# Designing a minibinder against RsfS, substitution by substitution

The target is the ribosomal silencing factor RsfS from Bacteroidota, or possibly one domain of it. Its site combines strands and helices bearing aromatic, aliphatic and charged side chains with loops rich in asparagine.

Target sequence: MTGIDLWEFHVAVKNHDIHMNSEALSNIVVKGMQERKAQDITILDLTAVKNAVADYFVICSATSDTQADSISESIEKFVHKEANEKPWMTEGKNNKEWILIDFANVVAHVFKNDKRDHYNLESLWGDAKIIEVESV

The binder is a helical miniprotein of 68 residues, which starts as: MLTEQERVQKILDLFASAERDFRDDIGLLRRIRDFLLSVAKSLGLSEASQEIIKQHLNIRLSRAERAQ

The two are predicted to dock like this:
């Protein structure tokens, strides 16, 4: 009988929940956007993109500062309620033209319309998969 | 089809726009820099071009931070 292997110890160390299903989380973000009638909701699937910073971007457009704030709050509410998760970081609340909500492997982007078109995140990666989400 | 130099210039121009649009939102500018560096890498730009982008974006971000 050999002693305790470092391999057996390594195998016994459990990895819980690090693999929260990023696709499922992206769909919850979409629900939060839909609740406040965000426009042009798009999922950018980055899972095949080498060296990407996230698995998914979920991107939408807002028509006003007030709507952008309302959408961002709805996203956080839905993600908390349905996935029991909070953002790691939220940026852009002061400017309200590009609000970024970082859930680690999923990043939500709420743009005012003209900034959505200007930055066009969908076009930055050549091999990202673009999934358009139907309104309502 | 864009050349490598044209892709570098697009990335630099996009950050310059973000710096103008969001000059008071340093946290957002840092995230945008990180996204654009990731884009340069995933497009397979040369190591020299990635370094050029990195240096330019870091200098511009540092200037934005000091203006606060």
């Amino acid at each position: 009988m050999t002693g305790i292997d470092l391999w057996e110890f390594h195998v016994a160390v459990k990895n819980h929940d690090i693999h929260m299903n990023s696709e499922a989380l992206s769909n919850i973000v979409v629900k939060g956007m839909q609740e406040r009638k965000a426009q042009d909701i798009t999922i950018l699937d980055l899972t095949a993109v080498k060296n990407a910073v996230a698995d998914y971007f979920v991107i939408c457009s807002a028509t006003s500062d007030t709507q952008a704030d309302s959408i961002s709050e709805s996203i956080e509410k839905f993600v908390h309620k349905e996935a029991n998760e909070k953002p790691w970081m939220t940026e852009g609340k002061n400017n309200k033209e590009w609000i970024l909500i970082d859930f680690a492997n999923v990043v939500a982007h709420v743009f005012k319309n003209d900034k959505r078109d200007h930055y066009n995140l969908e076009s930055l990666w050549g091999d990202a998969k673009i999934i358009e989400v139907e309104s309502v | 089809m864009l050349t490598e130099q044209e892709r570098v210039q697009k990335i630099l121009d996009l950050f310059a726009s973000a710096e103008r649009d969001f000059r008071d939102d340093i946290g957002l500018l840092r995230r945008i820099r990180d996204f654009l560096l990731s884009v340069a890498k995933s497009l397979g730009l040369s190591e020299a071009s990635q370094e050029i982008i990195k240096q330019h974006l870091n200098i511009r971000l540092s200037r934005a931070e000091r203006a606060q």

Every complex described here is a model, and every binding outcome is computed from such models rather than measured. Each mutant is made from the best design so far, called the template, and its substitutions carry forward only if it outranks that template.

## A18R and F22P

What happens when the binder takes A18R in its first helix and F22P in the following loop?

The calculation strongly disfavors this mutant. In the template, Ala18 touches target Tyr119 and makes a backbone hydrogen bond to it, while Phe22 rests against target Asn95, Glu97, Trp98 and Tyr119. The mutant cannot be placed reliably. Arginine may crowd a close approach, and proline may distort the loop while removing its aromatic surface.

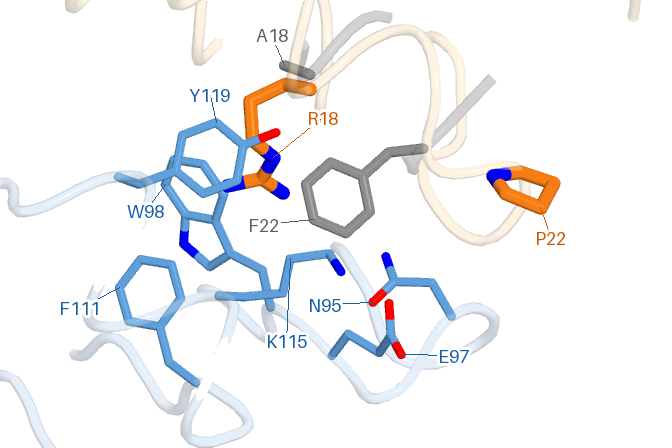
F22P and A18R are overlaid on the template's pose, with old side chains gray, new ones orange, and target residues, including Trp98, Lys115 and Tyr119, blue. The close-ups each come from a single predicted structure, whose polar contacts are dashed; some don't hold up in repeat predictions, and the text doesn't count them.

## F22T and S38Y

How does the binder fare with F22T in the loop and S38Y in the second helix?

It ranks far worse. Threonine replaces the ring beside target Trp98, and tyrosine replaces a serine that hydrogen-bonds to the backbone of target Asn51. No dependable arrangement emerges, and either substitution could be responsible.

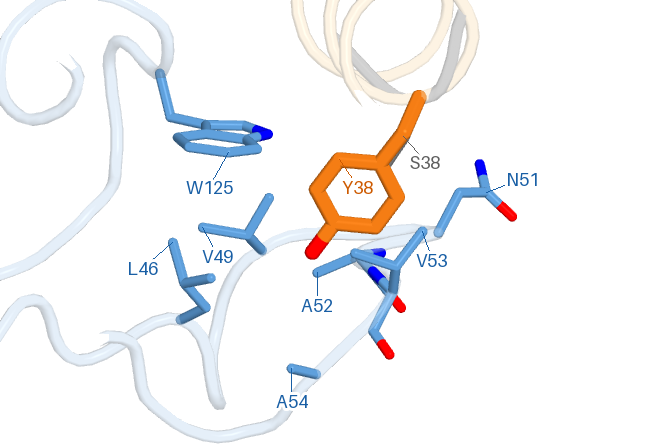
S38Y is laid onto the template's pose near target Asn51, Ala52, Val53 and Trp125.

## L14I and R31A

What follows from pairing L14I in the first helix with R31A in the second?

The pair is predicted to improve binding, and this mutant becomes the template. Ile14 keeps leucine's contact with target Tyr119 and adds target Leu121. Ala31 gives up arginine's salt bridge to target Asp102, but stays against target Met89 and also meets target Glu91.

Elsewhere, binder Arg7 gains a hydrogen bond to the backbone of target Leu124, and binder Lys10 and Ile11 settle against that leucine as binder Val39 leaves it. Binder Asp25 and Ser38 lose hydrogen bonds to the target backbone. A better seating of the first helix may outweigh these losses.

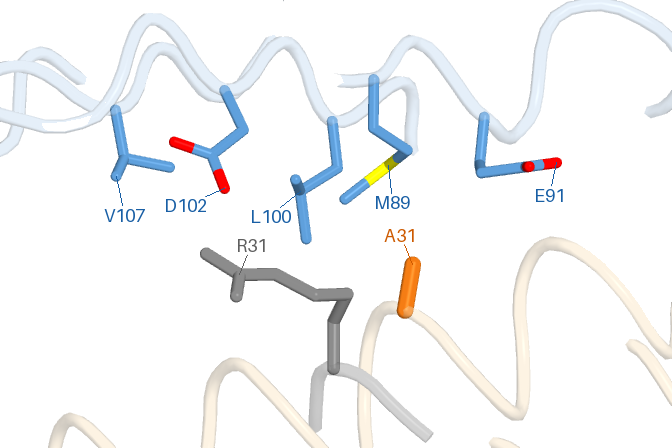
R31A is shown with target Met89, Glu91, Leu100 and Asp102.

## S17E

What does a negative charge do in the first helix, through S17E?

Predicted binding is weaker. Like serine, Glu17 hydrogen-bonds to target His118 and lies against target His118 and Tyr119, but the backbone hydrogen bond to that tyrosine disappears. In this pose, the longer side chain may keep the helix from sitting as closely.

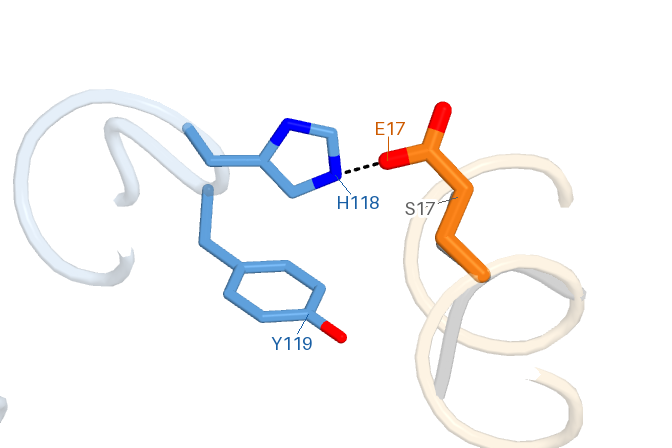
S17E appears beside target His118 and Tyr119, with the template laid onto the mutant's pose.

## A31R

What if A31R restores the original arginine while binder Ile14 stays?

The mutant comes out behind in the prediction. The salt bridge to target Asp102 returns, and binder Phe35 and Val39 gain contact with target Leu124, but binder Arg7, Lys10 and Ile11 lose their hold on it. This reversal isolates position 31: alanine is preferred, perhaps because its small size lets the first helix engage. An added salt bridge need not improve the whole interface.

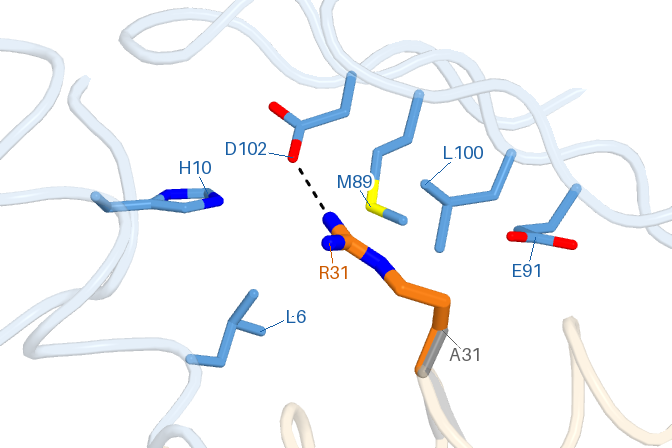
A31R is drawn near target Met89, Glu91 and Asp102, with the template superimposed on the mutant's pose.

## F22L and L43H

How do F22L in the loop and L43H in the second helix affect the ranking?

Together they rank far worse. Leu22 still meets target Asn95, Glu97 and Trp98 but misses target Tyr119, which also loses its contact with binder Ile14 and its backbone hydrogen bond from binder Ser17. His43 stays against target Trp125, trading leucine's nonpolar contact with target Leu124 for a hydrogen bond to its backbone. Looser packing around the tyrosine plausibly contributes, despite some new contacts elsewhere.

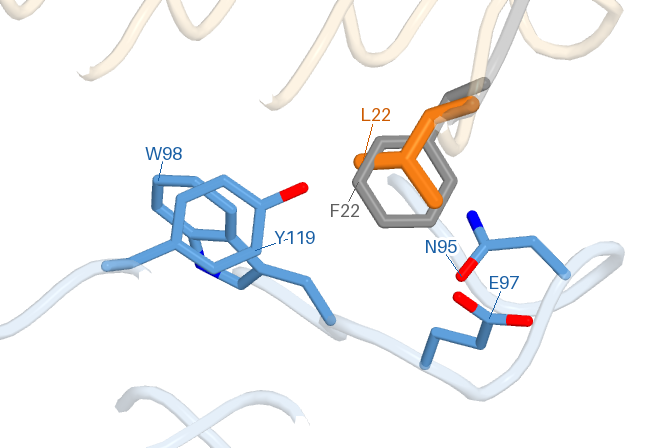
F22L is shown among target Asn95, Glu97, Trp98 and Tyr119.

## L2F and D21N

What comes of L2F near the binder's amino terminus together with D21N in the first helix?

They are predicted to impair binding severely, and the model finds no trustworthy placement. In the template, Leu2 touches target Leu124, while Asp21 forms a salt bridge with target Lys115 and a hydrogen bond with target Tyr119. Asparagine lacks the charge for that bridge, a possible cause, although the bulkier Phe2 may also matter.

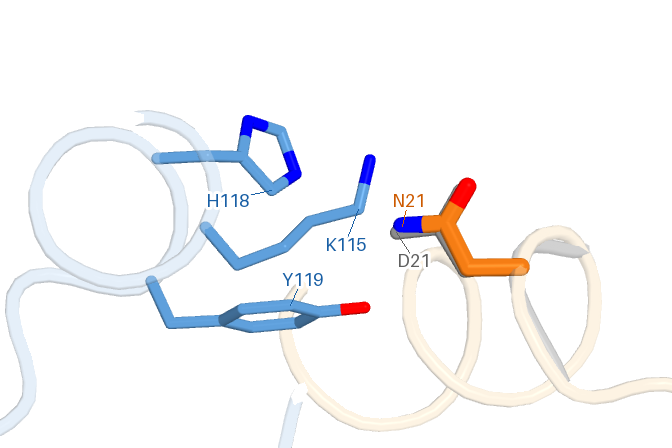
D21N is overlaid on the template's pose beside target Lys115, His118 and Tyr119.

## K10E and S17A

Where does the binder land with K10E and S17A, both in the first helix?

It ranks about the same, so the template stays. Lys10 hydrogen-bonds to target Ser123 and touches target Leu124, and Ser17 engages target His118 and Tyr119. Neither replacement keeps a consistent contact, and the binder adopts a different pose. The tie therefore says little about what these residues contribute in the template's arrangement.

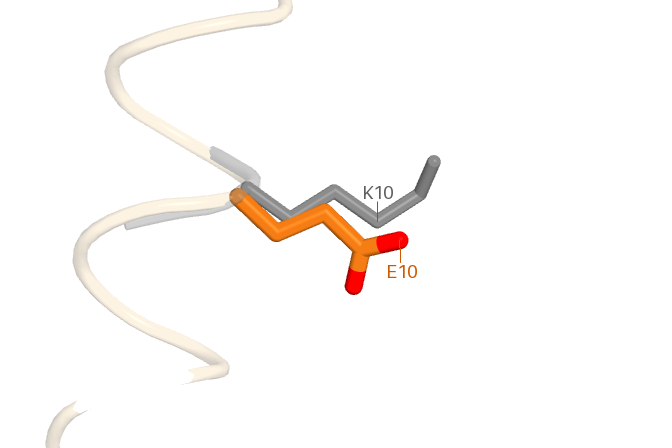
K10E is shown with the template laid onto the mutant's pose and no target residue near enough to draw.

## F22V and L43D

What is the effect of combining F22V with L43D?

Predicted binding is far weaker, with no credible model of the complex. Valine probably cannot span the surface that Phe22 covers around target Trp98 and Tyr119. Aspartate puts a charge where Leu43 meets target Leu124 and Trp125, and burying a charge against nonpolar groups is usually costly.

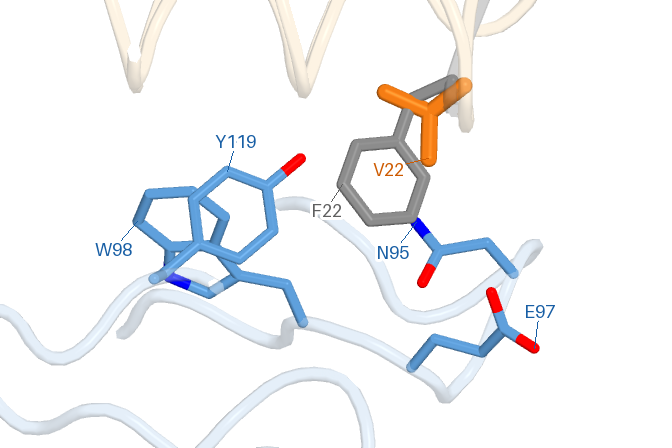
F22V is placed on the template's pose among target Asn95, Glu97, Trp98 and Tyr119.

## A18D and L28R

How does the calculation treat A18D in the first helix and L28R in the second?

It disfavors them heavily and leaves the binder's position uncertain. In the template, Ala18 sits against target Tyr119, and Leu28 lies on target Glu91 and Gly92. Arginine might seem a natural partner for that glutamate, but both substitutions add bulk and charge where there may be little room.

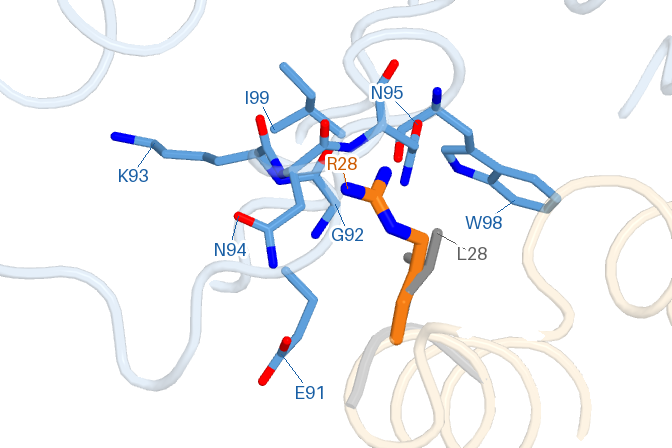
L28R is laid onto the template's pose near target Glu91, Gly92, Asn95 and Trp98.

## V39T

What happens when V39T swaps a methyl group for a hydroxyl in the second helix?

The mutant comes out far ahead in the prediction and becomes the template. Val39 touches target Phe57 and Trp125, whereas Thr39 keeps only the tryptophan. Nearby, binder Ser42 gains a hydrogen bond to the backbone of target Val53 and rests against target Trp125, while binder Arg7 now leans on target Leu124. Threonine, similar in shape but more polar, may let its neighbors settle better. Its own contacts do not explain so large a gain.

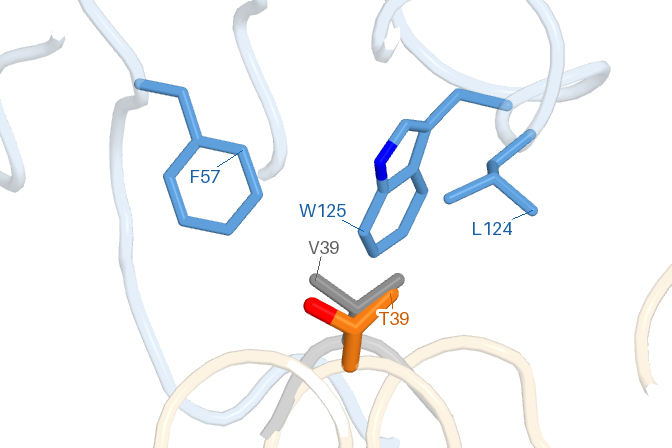
V39T is shown with target Phe57, Leu124 and Trp125.

## G27N and F35Q

How does the second helix respond to a pair of amides, G27N and F35Q?

The mutant ranks far worse and has no reliable bound arrangement. Gly27 only grazes target Glu91, but Phe35 nestles among target Phe57, Leu100, His109 and Leu121. Polar glutamine seems a poor match for that largely hydrophobic patch, though a cost from Asn27 cannot be excluded.

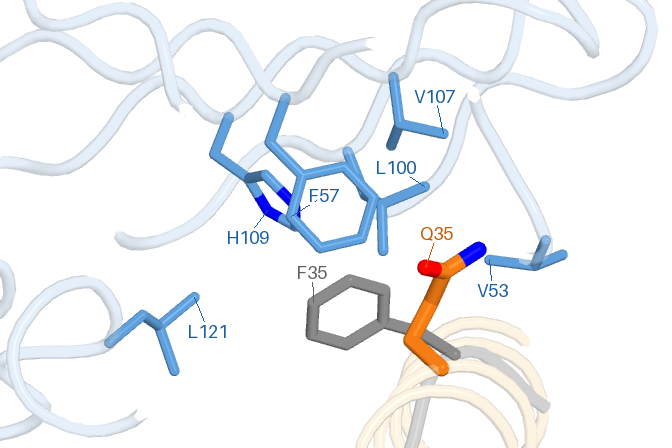
F35Q appears with target Val53, Phe57, Leu100, His109 and Leu121.

## F35Q and S42G

And if F35Q comes with S42G, farther along the same helix?

This pair is predicted to weaken binding greatly. Gln35 touches only target Val107, abandoning the patch that phenylalanine covers. Ser42 lies against target Ala52 and Trp125 and hydrogen-bonds to the backbone of target Val53, whereas Gly42 merely brushes that region. Both positions lose contact, so both may contribute.

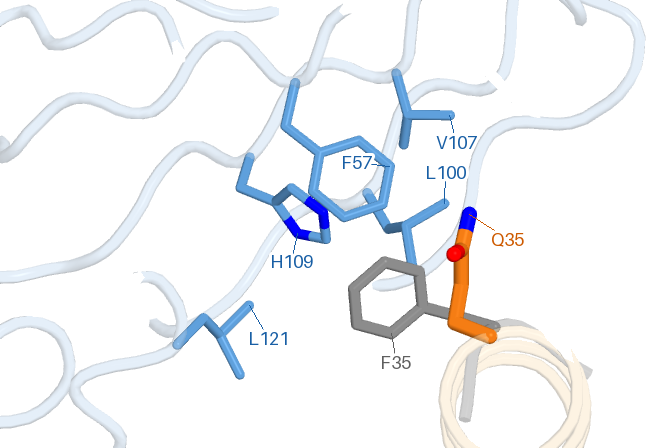
F35Q is drawn among target Phe57, Leu100, Val107, His109 and Leu121.

## S38E

What does S38E, on its own in the second helix, do?

The prediction is essentially unchanged, and the template keeps serine. Ser38 hardly reaches target Val53, while the longer Glu38 rests against it. The position seems to have room for glutamate without profiting from the added contact.

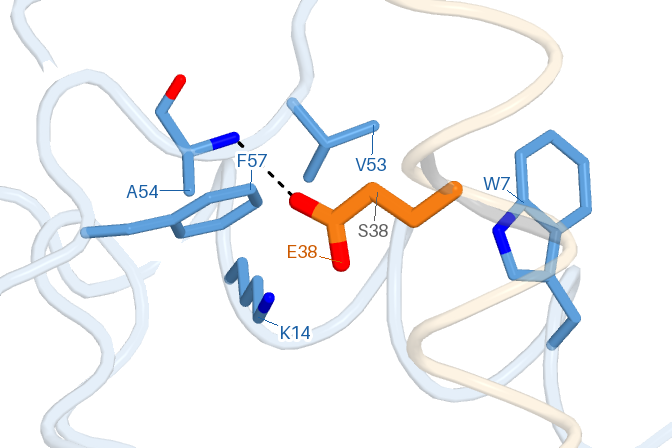
S38E is shown near target Val53, Ala54 and Phe57, with the template overlaid on the mutant's pose.

## K10R and D21N

How do two chemically modest substitutions, K10R and D21N, fare together?

They fall far behind in the prediction, and no convincing complex emerges. In the template, Lys10 hydrogen-bonds to target Ser123 and the backbone of target Tyr119, and Asp21 pairs with target Lys115. Arginine preserves its position's charge, while asparagine does not. Suspicion thus falls again on D21N, although it is not tested alone.

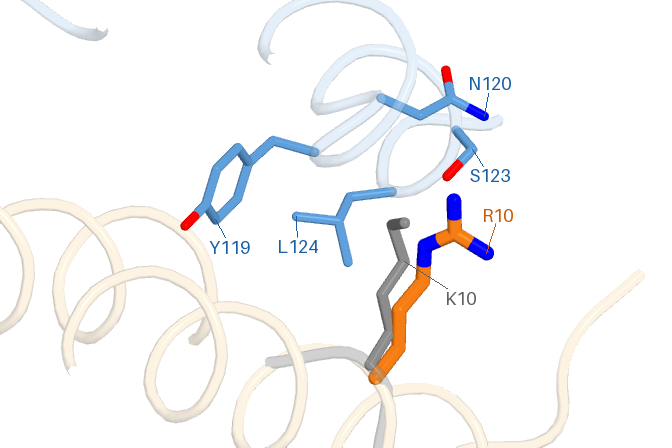
K10R is laid onto the template's pose beside target Tyr119, Asn120, Ser123 and Leu124.

## R7K and F35Q

What results when R7K in the first helix accompanies F35Q?

The calculation strongly disfavors the mutant and cannot settle where it sits. Arg7 touches target Leu124 and hydrogen-bonds to its backbone, which the shorter lysine may not manage. Losing the Phe35 ring beside target Phe57 seems the likelier cause, since every mutant carrying F35Q ranks far worse.

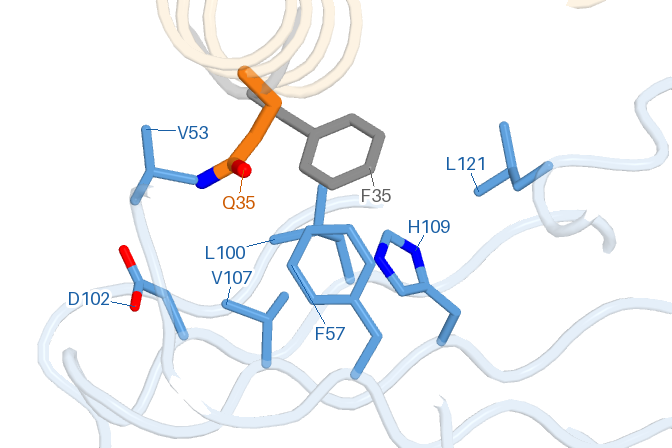
F35Q is shown with target Phe57, Leu100, Asp102, His109 and Leu121.

## L2M and I59E

What about L2M near the amino terminus, combined with I59E in the third helix?

Predicted binding is stronger, and this mutant becomes the template. Met2, like leucine, only skims target Ser123 and Leu124, and neither Ile59 nor Glu59 makes lasting contact with the target. The contacts do not explain the gain, and neither substitution can be credited alone.

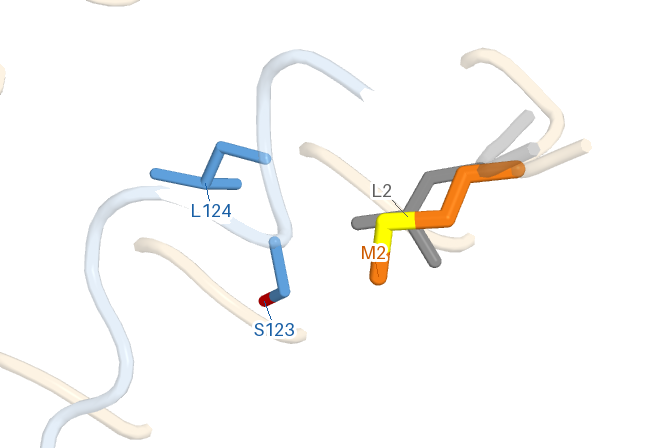
L2M appears beside target Ser123 and Leu124.

## The resulting design and what RsfS asks of a binder

The best design overall carries L2M, L14I, R31A, V39T and I59E. It ranks far better than the start, and its interface is modeled with confidence.

Final sequence: MMTEQERVQKILDIFASAERDFRDDIGLLRAIRDFLLSTAKSLGLSEASQEIIKQHLNERLSRAERAQ

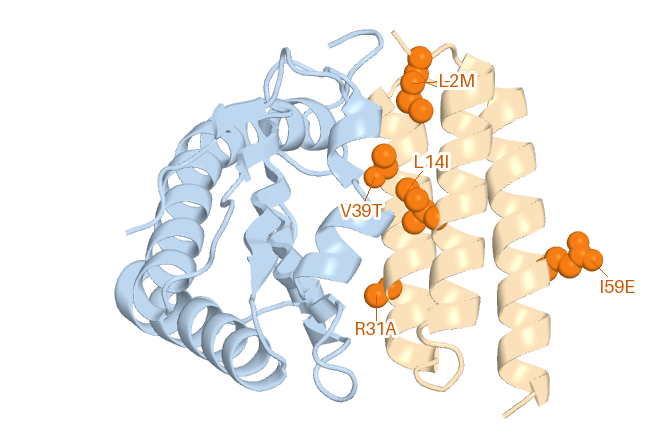
The whole final complex is shown with the target pale blue, the binder pale orange, and side chains that differ from the start as orange spheres.

The predictions favor a first helix lying closely along target Tyr119 and Leu124. Binder Arg7 and Lys10 supply long side chains that hydrogen-bond to the target backbone, Ile11 and Ile14 supply hydrophobic surface, and the small Ser17 and Ala18 approach the tyrosine closely. An acidic residue at binder position 21 appears to suit target Lys115.

They also favor aromatic rings at binder position 22, against target Trp98 and Tyr119, and at position 35, against target Phe57, His109 and Leu121. Binder Ser42 and the nonpolar Leu43 help cover target Trp125. These preferences are inferred mostly from contacts and paired substitutions. The clearest single-substitution evidence supports alanine over arginine at binder position 31, threonine over valine at 39, and serine over glutamate at 17.

On the same predictions, it is best to avoid removing either ring, neutralizing Asp21, or placing charges at binder positions 18, 28 and 43, since every mutant that includes such a change ranks far worse.